# Reading a nanobody interface, swap by swap

Target, a core-binding (CB) domain-containing protein from the Microgenomates group: MPDTQSDSVKKDFIKYLDSLGLSPRSHKNYRSDLGYFLSWTILRIRSFGAYVESLTEVVPFLNKDLGREFKNYMTENSVPSKTINRRLSTLRHLSKFLTQSHVVDKDFAGGIENISSNYNKRPGINPVFNDFRSFLESEKVSPNTIKNYLSDIRHFLAWLENDNKQTGNLTN

Starting nanobody (VHH): QLQLVESGGGLVQAGGSLRLSCTASGSSSIMGWFRQGPGKEREFVAVINLEVSSTYYVDSVKGRFTISRDNAKNTLYLQMNSLKSEDTAVYYCAALQGLSSGYDYWGKGTRVTVSS

The site spans helices and loops, with hydrophobic target residues such as F48, P60, F61 and V104 among polar ones such as N63, K64 and E69. All structures and effects on binding here are computed, not measured. Numbering is sequential along each chain rather than by an antibody scheme, and swapped positions always belong to the binder.

## Round 1: V to Y at position 47, T to I at position 55

V47 rests against target F61, while T55 grazes target P60. How do larger side chains fare?

The pair is predicted to be highly damaging, and no reliable binding mode emerges. Tyrosine may crowd F61, though either swap could be responsible.

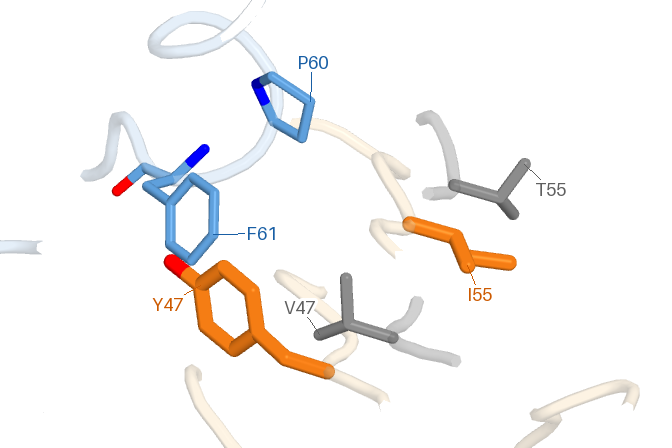
Swaps to Y47 and I55 near target P60 and F61, with old side chains gray, new ones orange and target residues blue. The close-ups each come from a single predicted structure, whose polar contacts are dashed; the description keeps to bonds found in a majority of the models.

## Round 2: N to S at position 49, L to R at position 99

N49 hydrogen-bonds to the backbone of target P60 and L62, and L99 lies against target R44, I45, F48 and L66. What do serine and arginine do?

Predicted affinity decreases sharply, and the nanobody's placement becomes uncertain. Serine may not reach the backbone, while arginine brings charge into a mostly oily patch.

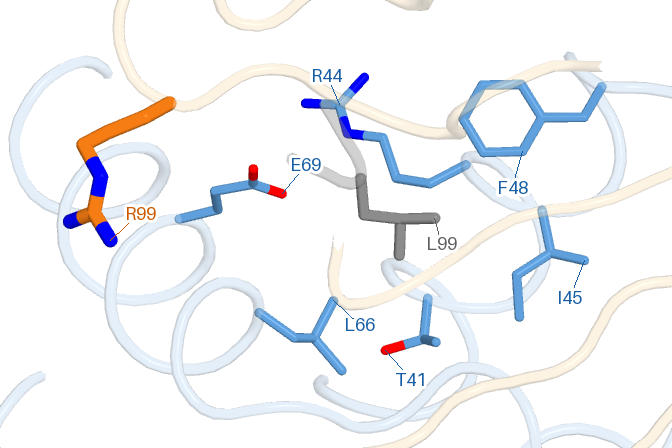
The swap to R99, overlaid on the earlier pose, near target R44, F48 and L66.

## Round 3: N to F at position 49, Q to N at position 97

N49 also leans on target P60, whereas Q97 only brushes target D65. What follows from a ring and a shorter amide?

They are predicted to destabilize the complex greatly, leaving no dependable pose. One plausible cause is that phenylalanine cannot make asparagine's hydrogen bonds.

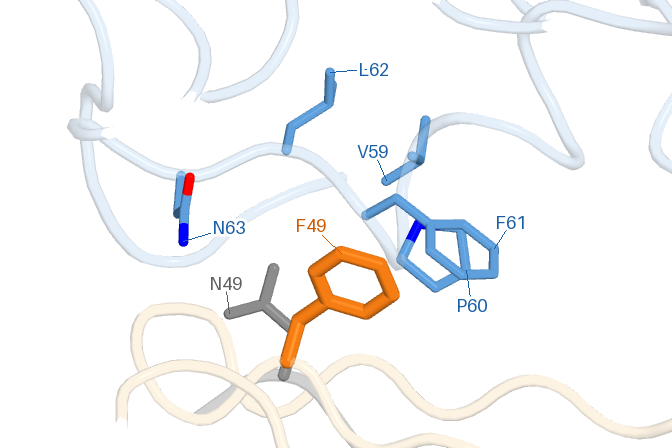
The swap to F49, overlaid on the earlier pose, near target P60 and L62.

## Round 4: E to R at position 51, Y to H at position 103

E51 touches target N63 and K64 and hydrogen-bonds to the K64 backbone. Y103 has no lasting contact. How does this pair compare?

It is predicted to be strongly deleterious, with no clear interface. Arginine may be repelled by the target's lysine.

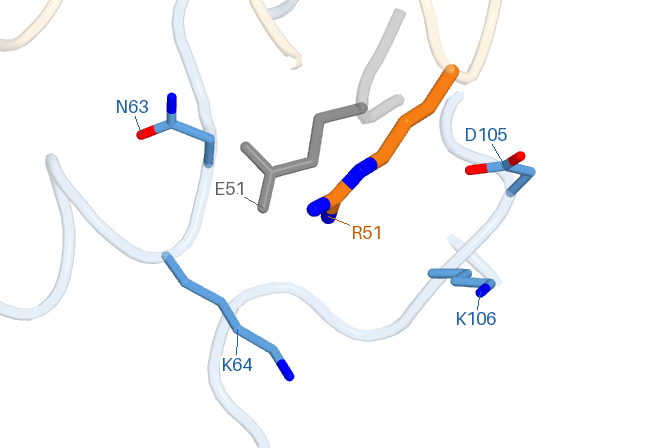
The swap to R51 near target N63, K64 and K106.

## Round 5: E to K at position 51

What happens when only E51, beside target N63 and K64, changes?

Predicted affinity falls steeply and the pose is unresolved. Like the arginine result, this suggests that positive charge is unwelcome near target K64.

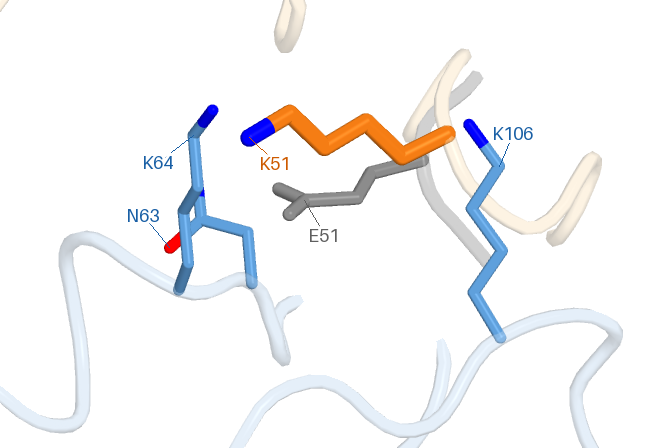
The swap to K51, overlaid on the earlier pose, near target K64 and K106.

## Round 6: N to W at position 49, S to A at position 53

N49 hydrogen-bonds to the target backbone, and S53 to target D105. How do less polar replacements perform?

The prediction is severely damaging, with no trustworthy pose. All three replacements of N49 fit a need for its amide, but each comes with a second swap.

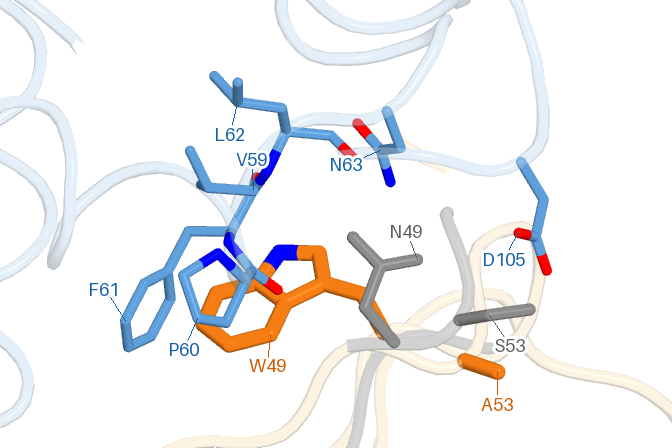
Swaps to W49 and A53, overlaid on the earlier pose, near target P60, L62 and D105.

## Round 7: I to R at position 30, G to N at position 102

I30 sits against target F61 and N63, while G102 has no regular partner. What is the effect of these polar swaps?

A large decrease in affinity is predicted, and new contacts cannot be assigned. Charged arginine may be a poor cover for the F61 ring.

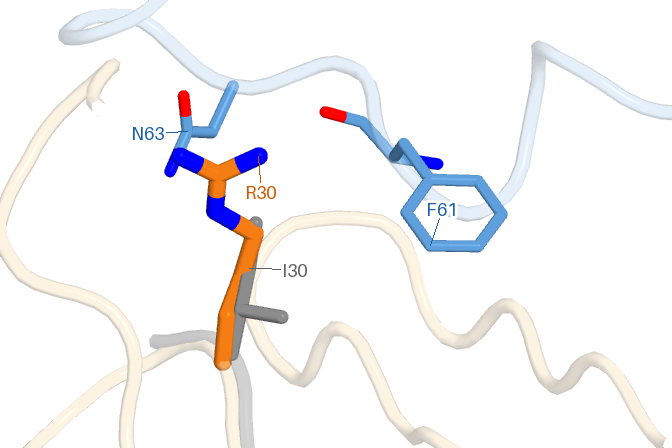
The swap to R30, overlaid on the earlier pose, near target F61 and N63.

## Round 8: V to W at position 47, S to N at position 53

V47 meets target F61, and S53 bonds to target D105. What does enlarging both do?

It is predicted to be highly deleterious, giving no settled pose. Like tyrosine, tryptophan may be too bulky here. The starting nanobody remains the best design so far.

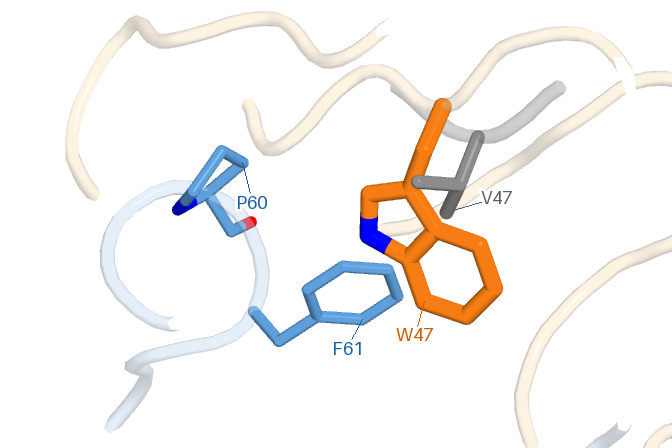
The swap to W47 near target P60 and F61.

## Round 9: V to F at position 52

Binder V52 touches target V104. How does an aromatic ring fare there?

The swap is predicted to be beneficial and is carried forward. F52 reaches target L62 as well as V104. Elsewhere, binder E51 and S53 lose their hydrogen bonds to the target, and E51 leaves target N63. In this design, broader hydrophobic contact may outweigh those losses.

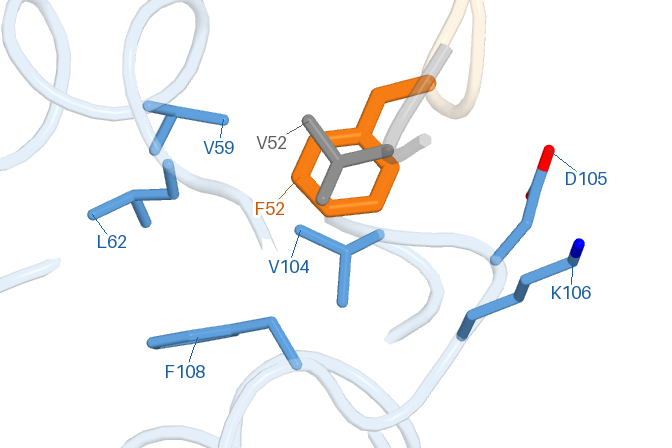
The swap to F52 near target L62, V104 and F108.

## Round 10: F to Y at position 52, S to F at position 54

F52 lies on target L62 and V104, and S54 on target P60. What comes of adding a hydroxyl and another ring?

Predicted affinity drops far below that of the best design so far, and the pose is uncertain. Burying the hydroxyl may be costly, or F54 may crowd P60.

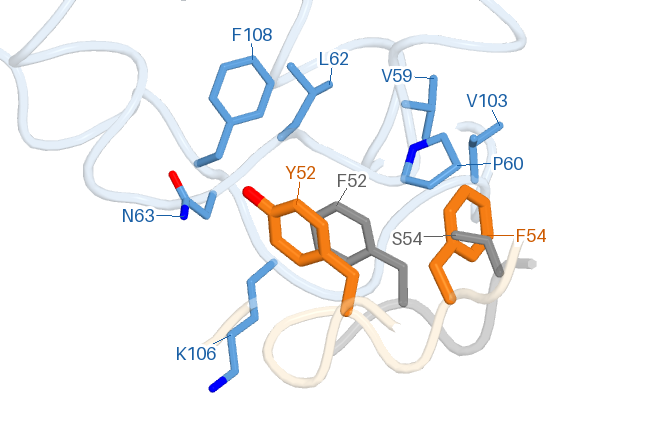
Swaps to Y52 and F54 near target P60, L62 and F108.

## Round 11: L to Q at position 96, D to N at position 104

L96 now only skims target N63, and binder D104 skims target F48. How do two amides compare?

They are predicted to be very damaging, with no reliable interface. Such faint original contacts do not explain the result.

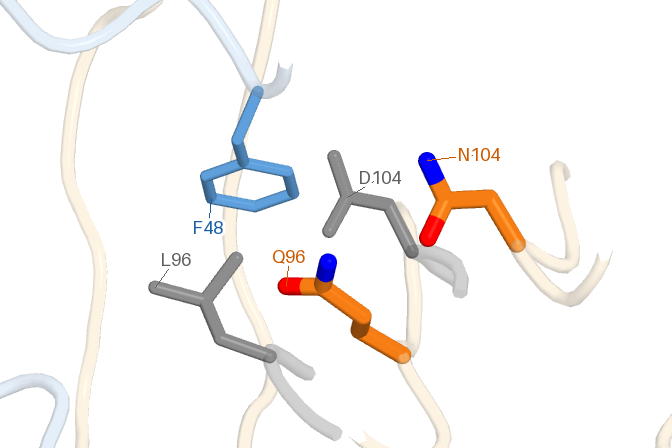
Swaps to Q96 and N104 near target F48.

## Round 12: I to F at position 30, E to H at position 51

I30 still contacts target F61 and N63, while E51 now just grazes target D105. What do rings at both positions bring?

Strong destabilization is predicted, and the binding mode is unclear. Phenylalanine may fit isoleucine's space poorly, or glutamate's negative charge may matter even without close contact.

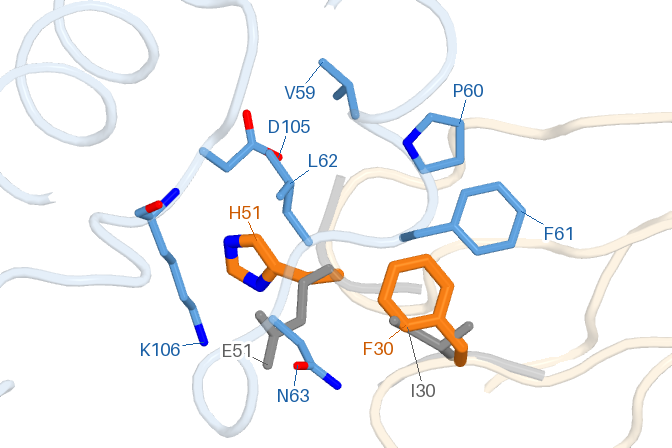
Swaps to F30 and H51, overlaid on the earlier pose, near target F61, N63 and D105.

## Round 13: G to S at position 98, Y to F at position 103

G98 lightly touches target F48 and E69, and Y103 brushes E69. What if one position gains a hydroxyl and the other loses one?

Predicted affinity increases, making this the best design so far. S98 rests on E69, and F103 on F48. Binder L96 regains target F48, F52 reaches target F108, and S100 adds a hydrogen bond to E69, although binder S29 loses its bond to target N63. A closer fit around F48 and E69 may explain the gain, but neither swap can be credited alone.

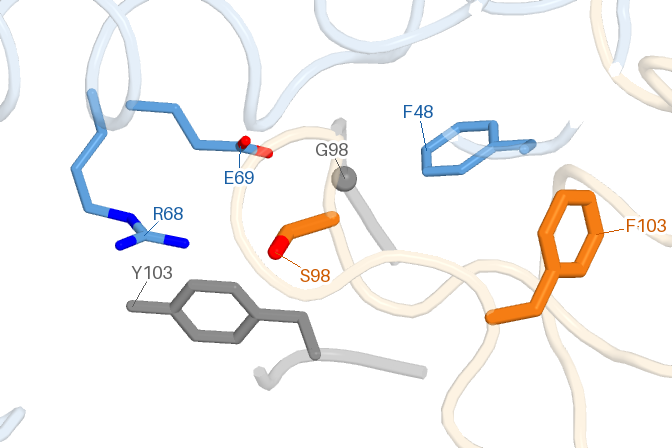
Swaps to S98 and F103 near target F48, R68 and E69.

## Round 14: L to G at position 99

L99 nestles among target W40, R44, F48 and L66, and its backbone hydrogen-bonds to target E69. What happens without its side chain?

The swap is predicted to be deleterious. The G99 backbone bonds to R44 and E69, but leucine's packing disappears. Binder L96 also leaves F48, and binder S100 loses one bond to E69. Backbone bonding apparently cannot replace the buried hydrophobic surface.

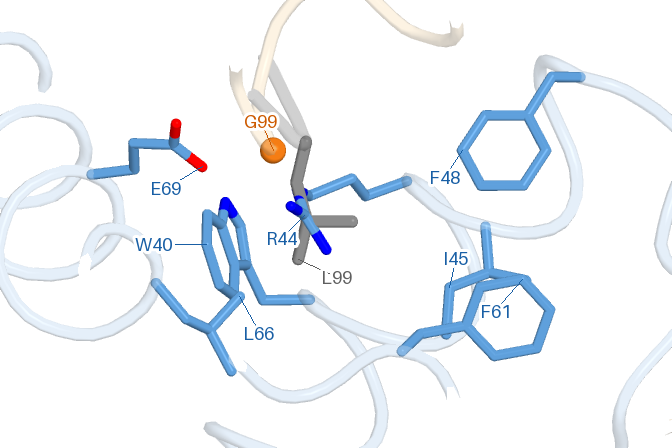
The swap to G99 near target W40, R44, F48 and L66.

## Round 15: L to W at position 50, F to V at position 52

L50 has no consistent target contact, while F52 now meets target L62, V104, K106 and F108. What does shifting bulk between them do?

The pair is predicted to be neutral and is not kept. W50 finds no steady partner, and binder V52 retains only V104. The shrinking contact does not explain the unchanged outcome.

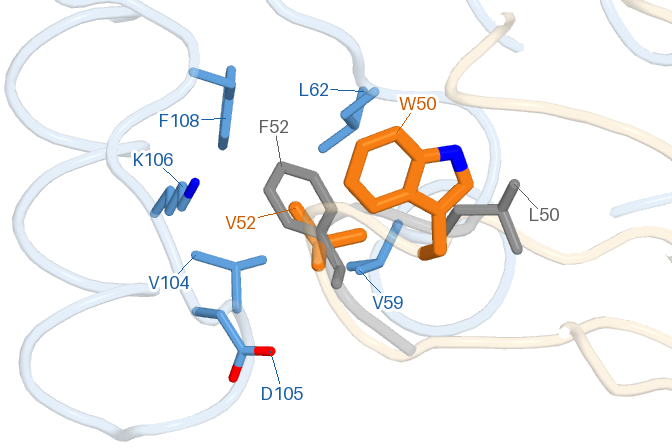
Swaps to W50 and V52 near target L62, V104 and F108.

## Round 16: V to E at position 47

V47 still sits against target F61. How does an acid fare?

It is predicted to destabilize the complex severely. The nanobody shifts, and E47 hydrogen-bonds to target S23 and S26, outside the original site. Binder Y56 loses target E57, L99 loses target W40, and S100 loses a bond to target E69. Together with the aromatic variants, this suggests that F61 suits a small, nonpolar partner here.

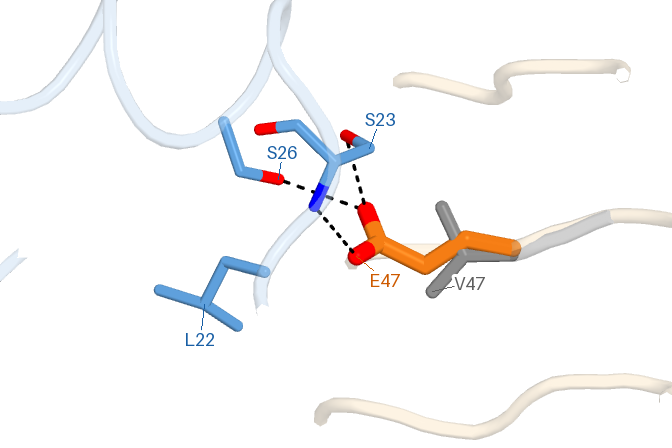
The swap to E47 near target S23 and S26, with the old binder overlaid on the new pose.

## Round 17: F to V at position 52

F52 contacts target L62, V104, K106 and F108. What does valine do with binder L50 left in place?

The swap is predicted to be tolerated, with little change, and F52 stays. Valine again touches only V104. The ring's earlier advantage seems to fade once binder S98 and F103 are present.

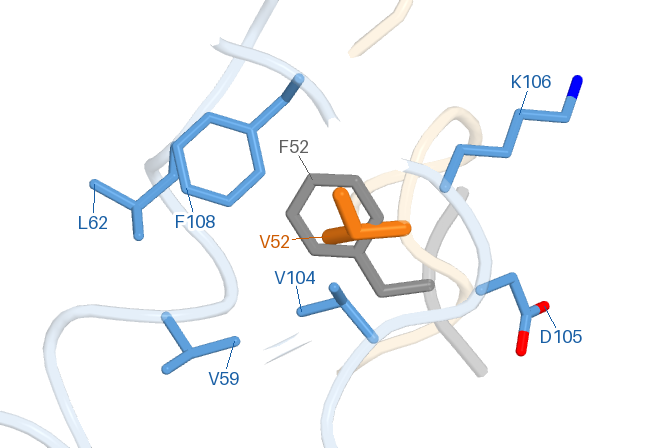
The swap to V52 near target L62, V104 and F108.

## The resulting design and what the target wants

The overall best design: QLQLVESGGGLVQAGGSLRLSCTASGSSSIMGWFRQGPGKEREFVAVINLEFSSTYYVDSVKGRFTISRDNAKNTLYLQMNSLKSEDTAVYYCAALQSLSSGFDYWGKGTRVTVSS

It carries V to F at position 52, G to S at position 98 and Y to F at position 103. Its predicted affinity is far above the starting nanobody's, and its interface is modelled with confidence.

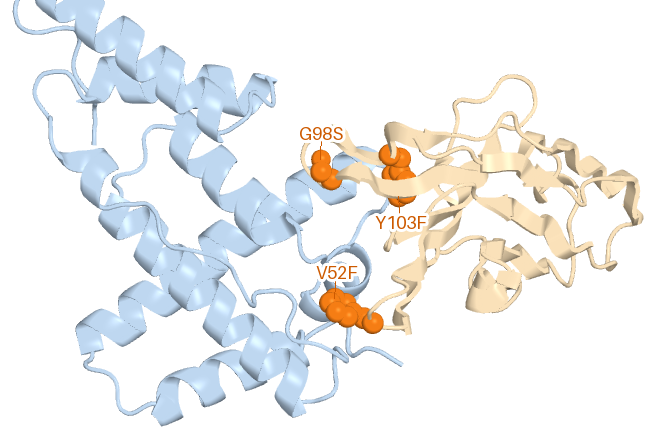
The final complex, with the target pale blue, the binder pale orange and the changed side chains as orange spheres.

Around target P60 and F61, the predictions favor aliphatic I30, compact V47, small S54 and aromatic Y56, with the N49 amide bonding to the target backbone. Of these, only position 47 is tested alone. Around target F48, they favor hydrophobic L96, L99 and F103, with small polar S98 and S100 meeting target E69. Binder position 52 accepts either valine or phenylalanine against target V104.

The predictions argue against an acid at binder position 47, positive charge at 51 and removal of the side chain at 99. Paired swaps also caution, less conclusively, against large rings at 47 or 54, arginine at 99, and replacing I30 or N49.